# Side-chain replacements in a nanobody against MsrB

The target was peptide methionine sulfoxide reductase MsrB: MTNRDQWQQLDEEQYRVARCGGTERPFTGKYWDHKGDGTYVCVCCRAPLFDSRHKYDSGSGWPSFWQPAEGADIAELTDTSHGMARTEVRCGNCQAHLGHVFPDGPPPTGLRYCINSASLDFSPRGG

The starting binder was a nanobody (VHH): EVQLVESGGRLVRTGGSLRLSCAASGYTSSRYTMGWFRQAPGKEREVVAAIIGGDGFLFYADSVKGRFTISRDNAKNTVYLQMNSLKPEDTAVYYCARKDRSYEKSSSEDYKLYWGQGTQVTVSS

The two are predicted to dock like this:
Amino acid sequence: MTNRDQWQQLDEEQYRVARCGGTERPFTGKYWDHKGDGTYVCVCCRAPLFDSRHKYDSGSGWPSFWQPAEGADIAELTDTSHGMARTEVRCGNCQAHLGHVFPDGPPPTGLRYCINSASLDFSPRGG
Amino acid sequence: EVQLVESGGRLVRTGGSLRLSCAASGYTSSRYTMGWFRQAPGKEREVVAAIIGGDGFLFYADSVKGRFTISRDNAKNTVYLQMNSLKPEDTAVYYCARKDRSYEKSSSEDYKLYWGQGTQVTVSS
């Protein structure tokens, strides 16, 4: 089974964001205000990406984390030819578009991983 | 407590233009997000445009791109929505919303949106 076959199981919004690089509308996703305890996994390949213990309310309208889950494989794509370009983040396992990382986050990292809910699924802890 | 007051909604003809204003009172942090949502009769409330907190990334719904422009006057704590080339499907109550940033870990006030009371925009054929 190829990654493209797995991708065909995504709903229309998940596919548009995770595979086509679209942007989820702010304040509309499943997880921007989600408080559940657990792990956020890639919607496409189920790799662990973020932990609820790093989630915080950034005010952006998208789920925000101050660091990846321990051991998570996150790819970063930075275009420095344009100066202050944004840094895209992707799932390192399957290259799904996740969102962006910004240096305006809280301690301890100072980072804000601003992630589309449509690129995530949630695995409750101990559940 | 933050309070939001929308103004500027009225009846306009198809193809016309309109400017909505949202004045915020109380908290004035520049790190907040402000946005415009709309709700047509029988439909769910949808986001139209937003200025995302901090340096102001601009979001627009596909249905309004190229026609609507969101802007902010931080000195007046006011957000504007300039609406051009209006269509009957833009008819809705337009709500201003504000989301403040929280550095604190979970509280009952986390993820709270502040809403205005709405202003009616009607676009006639």
């Amino acid at each position: 089974m190829t990654n493209r076959d797995q991708w065909q199981q995504l709903d229309e919004e998940q596919y548009r964001v995770a595979r086509c690089g679209g942007t989820e509308r702010p304040f509309t996703g499943k997880y921007w205000d989600h408080k559940g305890d657990g792990t956020y996994v890639c919607v496409c390949c189920r790799a662990p990406l973020f932990d609820s213990r790093h989630k915080y309310d950034s005010g952006s309208g998208w789920p925000s984390f101050w660091q990846p889950a321990e051991g998570a494989d996150i790819a970063e794509l930075t275009d420095t030819s344009h100066g202050m370009a944004r840094t895209e983040v992707r799932c390192g396992n399957c290259q799904a578009h996740l969102g962006h990382v910004f240096p305006d986050g809280p301690p301890p990292t100072g980072l804000r991983y601003c992630i589309n809910s449509a690129s995530l699924d949630f695995s409750p802890r101990g559940g | 407590e933050v309070q939001l007051v929308e103004s500027g909604g009225r009846l306009v003809r198809t193809g016309g233009s309109l400017r909505l204003s949202c004045a915020a009172s109380g908290y004035t942090s520049s790190r907040y997000t402000m946005g415009w949502f709309r709700q047509a009769p029988g439909k769910e409330r949808e986001v139209v445009a937003a200025i995302i907190g901090g340096d102001g990334f601009l979001f627009y719904a596909d249905s309004v791109k190229g026609r609507f422009t969101i802007s902010r006057d931080n000195a007046k704590n006011t957000v504007y929505l300039q609406m051009n080339s209006l269509k009957p499907e833009d008819t809705a109550v337009y709500y201003c919303a504000r989301k403040d940033r929280s550095y604190e870990k979970s509280s009952s006030e986390d993820y709270k949106l502040y809403w205005g009371q709405g202003t009616q925009v009607t676009v006639s054929s």

The site consisted mostly of MsrB loops. Target P26, F27, W32 and W62 offered nonpolar surface, the stretch from K55 to S60 offered charges and backbone hydrogen bonds, and another loop presented D104 and P106.

Numbering is sequential along each chain and follows no antibody scheme. Each step was compared with the parent, the best design up to that point. All structures, gains, losses and neutral results were computed rather than measured.

## 1. F57D

The CDR2 replacement F57D had a strongly negative predicted effect. Binder F57 had only grazed target W62 and R86, yet the variant could not be placed reliably on MsrB. Such light contacts did not explain so large a loss.

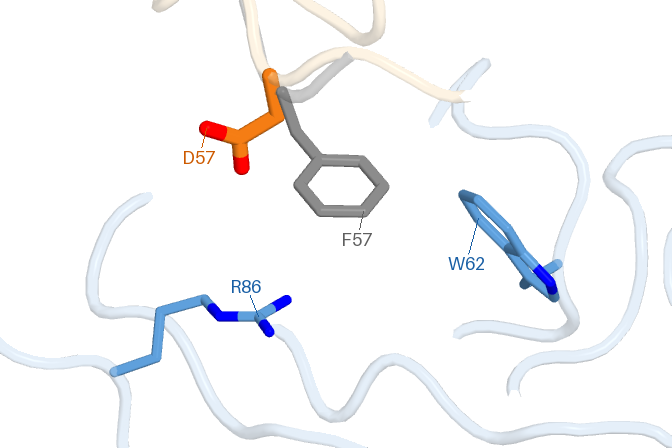
F57D overlaid on the parent's pose, with the old side chain in gray, the new one in orange, and target W62 and R86 in blue. Throughout, dashed lines are the polar contacts of just the one model drawn; only those that persist from model to model count as bonds in the text.

## 2. T33V+R101L

T33V+R101L underperformed the parent by a wide margin in silico. In CDR1, T33 had rested against target F27 and hydrogen-bonded to the backbone of G59. In CDR3, R101 had lain against target S58 and bonded to the backbone of D104. Neither new side chain could form such bonds, which may be why no dependable complex emerged, but their effects could not be separated.

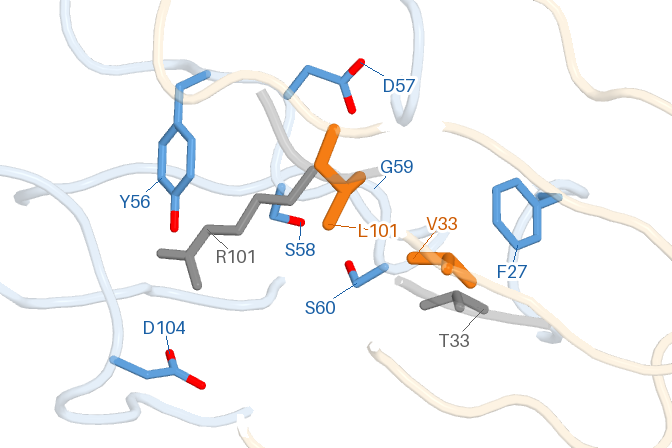
T33V+R101L, shown with target F27, Y56 through S60, and D104.

## 3. R31Y

With R31Y in CDR1, the predicted effect was large and negative. The arginine had made only marginal contact with target D104, and the variant's binding geometry was uncertain. Losing a positive charge near that aspartate, or having to fit a rigid ring there, might have been responsible.

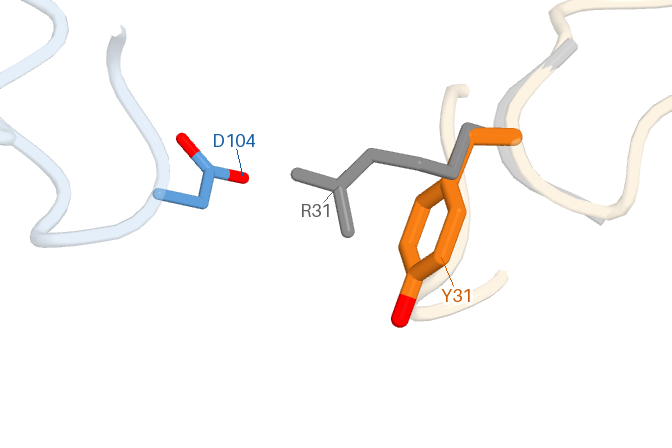
R31Y superimposed on the parent's pose beside target D104.

## 4. G53A

G53A, in CDR2, outperformed the starting design in silico and became the parent. Glycine had no consistent partner, whereas alanine lightly touched target S58, G59 and R112. The added methyl group may have filled a small gap, or alanine's more restricted backbone may have steadied the loop.

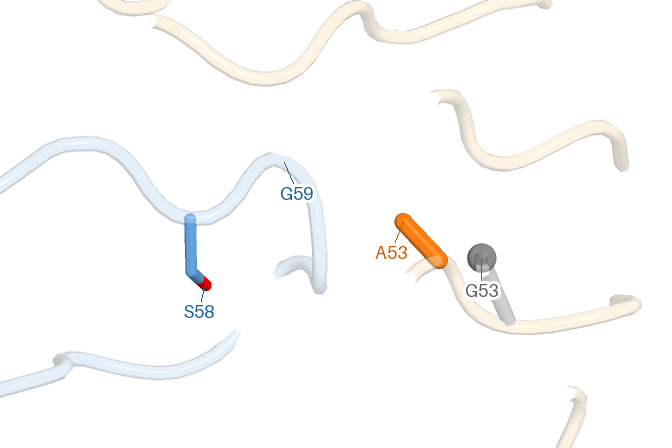
G53A next to target S58 and G59.

## 5. D55N+Y103G

The predicted effect of D55N+Y103G was sharply negative. Binder D55 in CDR2 had leaned on target F102, and Y103 in CDR3 on target P106. Together the replacements removed a charge and a ring that suited the flat face of proline. The variant had no convincing placement, and either change could have been the cause.

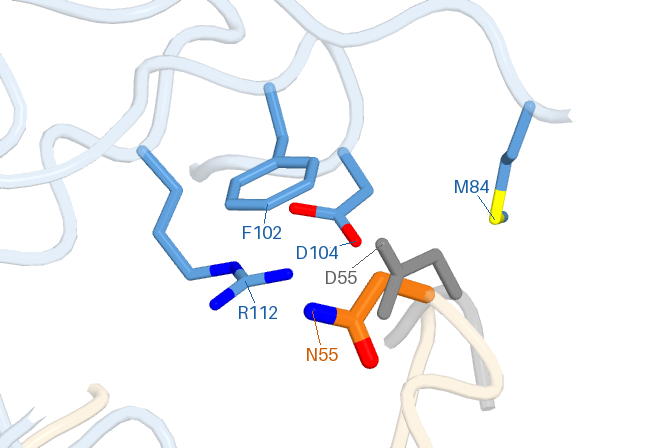
D55N modelled on the parent's pose among target M84, F102, D104 and R112.

## 6. Y111A

Y111A, in CDR3, underperformed in silico. The tyrosine had nestled among target W32, D33, K35 and D57 and hydrogen-bonded to K55. Alanine kept only the bond from its backbone to target D57, which needed no particular side chain. Binder L113 also lost contact with target W32. A new salt bridge between binder D110 and target K35 apparently did not make up for the missing ring.

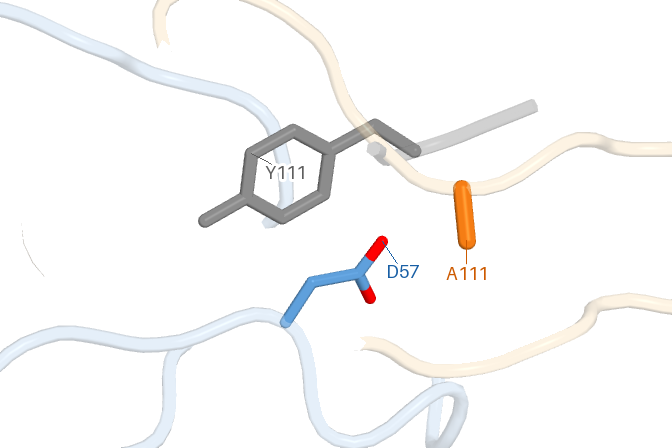
Y111A near target D57, with the parent overlaid on the variant's pose.

## 7. E109S

E109S had a strongly positive predicted effect and was carried forward with G53A. This CDR3 glutamate had made no lasting contact. Serine sat against target D57 and hydrogen-bonded to it, while its backbone bonded to target K35.

The surrounding loop changed too. Binder S102 and E104 gained hydrogen bonds to the backbone of target D57, and binder S106 to that of target H34. Binder D110 no longer lay near the like charge of target D57, although binder K99 and R101 lost their packing against target W32 and S58, respectively. A small, neutral hydroxyl side chain probably let CDR3 settle around an aspartate that would have repelled glutamate.

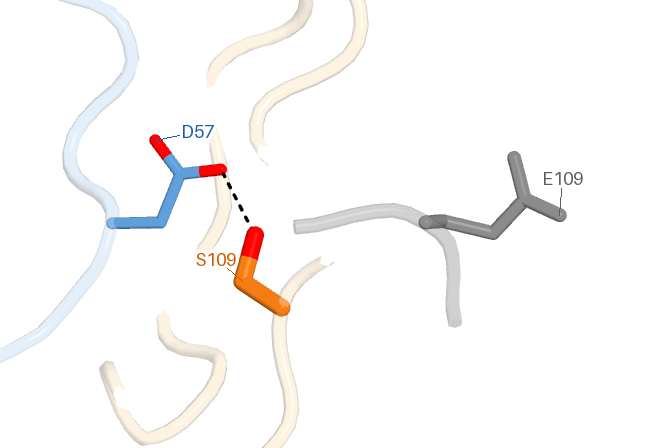
E109S beside target D57.

## 8. K99W+E104H

In silico, the CDR3 pair K99W+E104H severely underperformed the new parent. K99 had run along target F27 and G59 and formed a salt bridge with target D57, while binder E104 had met that aspartate backbone to backbone. No trustworthy complex was obtained. A bulky, uncharged tryptophan could not preserve the salt bridge, a plausible cause, but the histidine may also have contributed.

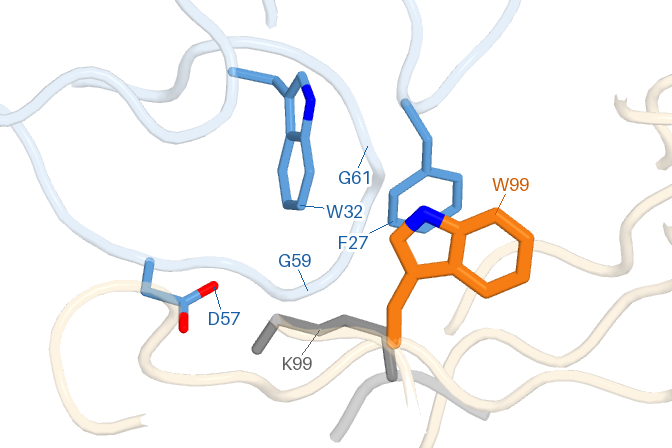
K99W placed on the parent's pose with target F27, W32, D57, G59 and G61.

## 9. Y103F

For Y103F, the predicted effect was strongly negative. In this parent the CDR3 tyrosine contacted target Y56, G105 and P106 and hydrogen-bonded to the backbone of D104. Phenylalanine lacked only the hydroxyl, yet the variant found no well-defined position on MsrB. This suggested that the hydroxyl anchored the ring, consistent with step 5, where it had also been removed.

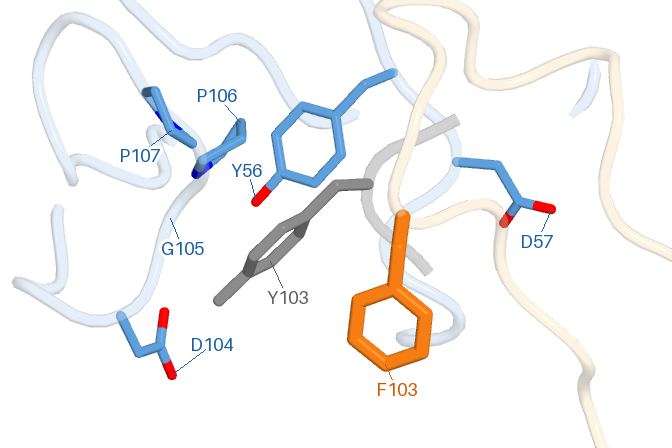
Y103F on the parent's pose, with target Y56, D57 and D104 through P107.

## 10. T33Y

T33Y greatly underperformed in silico. The CDR1 threonine had still been touching target F27 and bonding to the backbone of G59. Tyrosine also carried a hydroxyl, but at the far end of a ring that was probably too large for this space. With no reliable model of the complex, crowding remained an inference.

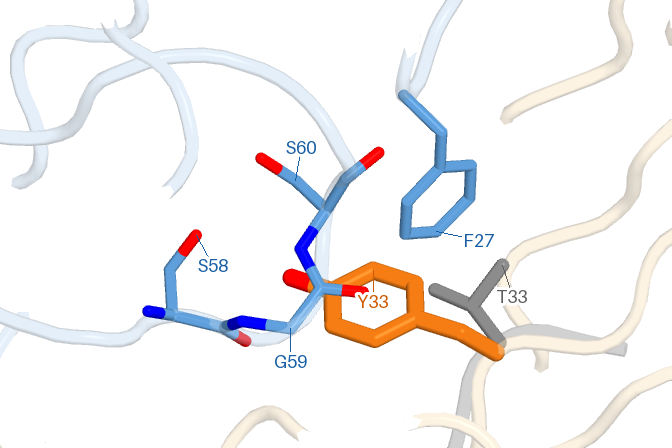
T33Y overlaid on the parent's pose near target F27, S58, G59 and S60.

## 11. T33H

T33H had a large negative predicted effect as well. Histidine could in principle have replaced threonine's bond to target G59, but the binder's placement was again unresolved. Both rings may have been too big, while the similarly sized valine of step 2, tested only in a pair, lacked the hydroxyl. A need for a small polar side chain would fit all of these results.

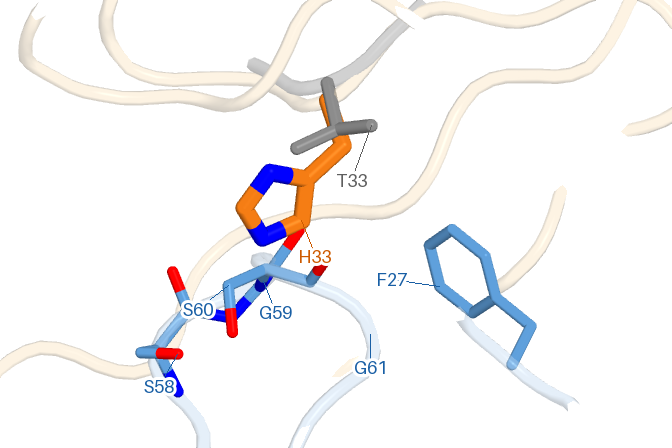
T33H on the parent's pose beside target F27 and S58 through G61.

## 12. F59W

The predicted effect of F59W in CDR2 was neutral, so the parent was retained. Both rings lay against target R25 and P26. Proline and the aliphatic part of arginine suited an aromatic face, and the larger indole seemed to fit without adding anything useful.

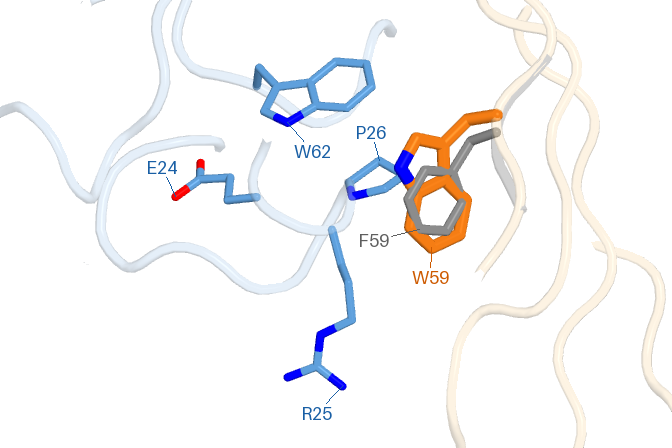
F59W with target E24, R25, P26 and W62.

## 13. K105S

K105S performed about as well as the parent in silico and was not kept. The CDR3 lysine had brushed target K55 and Y56, and serine did the same while also skimming target D57. Neither length nor charge appeared to matter much at this lightly engaged position.

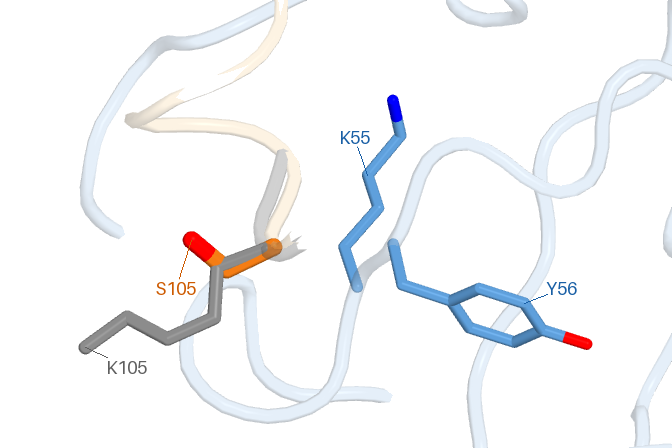
K105S near target K55 and Y56.

## 14. F57D+R101G

F57D+R101G outperformed the parent in silico, and both replacements were kept. In CDR2, F57 had by now been packing against target W62 and R86, and the new aspartate formed a salt bridge with R86 instead. In CDR3, R101 gave up its hydrogen bond and salt bridge with target D104, leaving a glycine in faint contact with target D57, S58 and G59.

Elsewhere, binder R31 picked up a bond to the backbone of target D104, and binder A53 and K99 gained packing against target G59 and W32, respectively. Binder S102 lost a bond to the backbone of target D57, and binder L113 lost contact with target W32.

F57D alone had been strongly negative in step 1, so its effect evidently depended on context. The difference could have come from R101G, from the earlier G53A and E109S, or from their combination. Neither member of this pair could be credited alone.

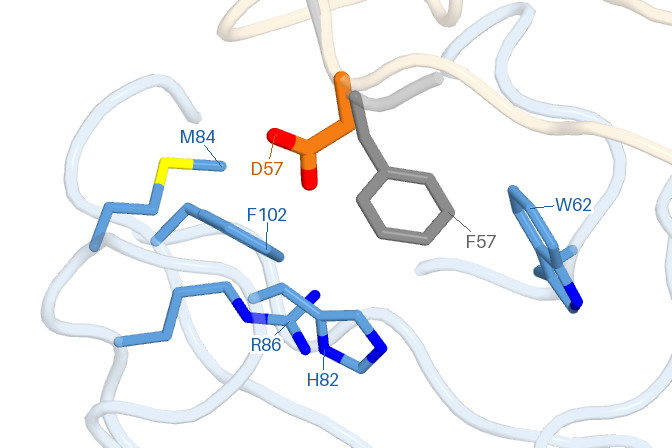
F57D among target W62, H82, M84, R86 and F102.

## 15. L113Y

L113Y, in CDR3, underperformed heavily in silico. Leucine had rested on target F27. Tyrosine reached both F27 and W32, while binder K99 lost its own contact with target W32. The larger ring may have disturbed that lysine, though this exchange did not fully account for the size of the loss.

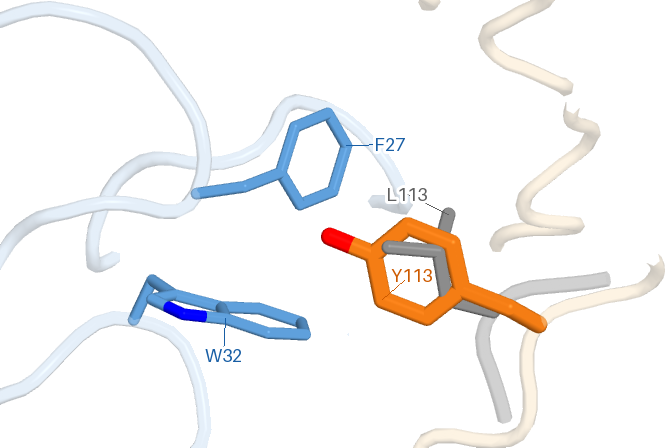
L113Y beside target F27 and W32.

## The resulting design

The best design came from step 14, carried G53A+F57D+R101G+E109S, and far outperformed the start in silico.

Its sequence was: EVQLVESGGRLVRTGGSLRLSCAASGYTSSRYTMGWFRQAPGKEREVVAAIIAGDGDLFYADSVKGRFTISRDNAKNTVYLQMNSLKPEDTAVYYCARKDGSYEKSSSSDYKLYWGQGTQVTVSS

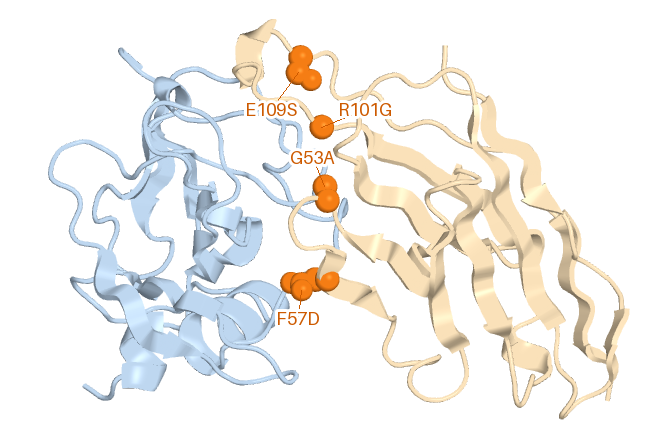
The whole final complex, with MsrB in pale blue, the nanobody in pale orange, and side chains that differ from the start as orange spheres.

## What the predictions favored for MsrB

The modelled interface centered on target D57 and the aromatic pair F27 and W32. Around them, the predictions favored a long, positive side chain at binder position 99, a small hydroxyl at 109, tyrosine at 111 and leucine at 113, supported by hydrogen bonds from binder S102, E104 and S106. Hydroxyls able to reach the target backbone also appeared important: a compact threonine at binder position 33 and a tyrosine at 103.

In CDR2, alanine was preferred to glycine at 53, and either phenylalanine or tryptophan served at 59. An aspartate at binder position 57, facing target R86, was favored only in the design that also carried G101, A53 and S109.

The predictions argued against rings at binder positions 31, 33 and 113, glutamate at 109, and trimming either Y103 or Y111. Paired replacements that removed binder D55 or K99 also fared poorly. Overall, they favored side chains sized and charged to meet the polar groups of MsrB's loops, and no added aromatic bulk improved predicted binding.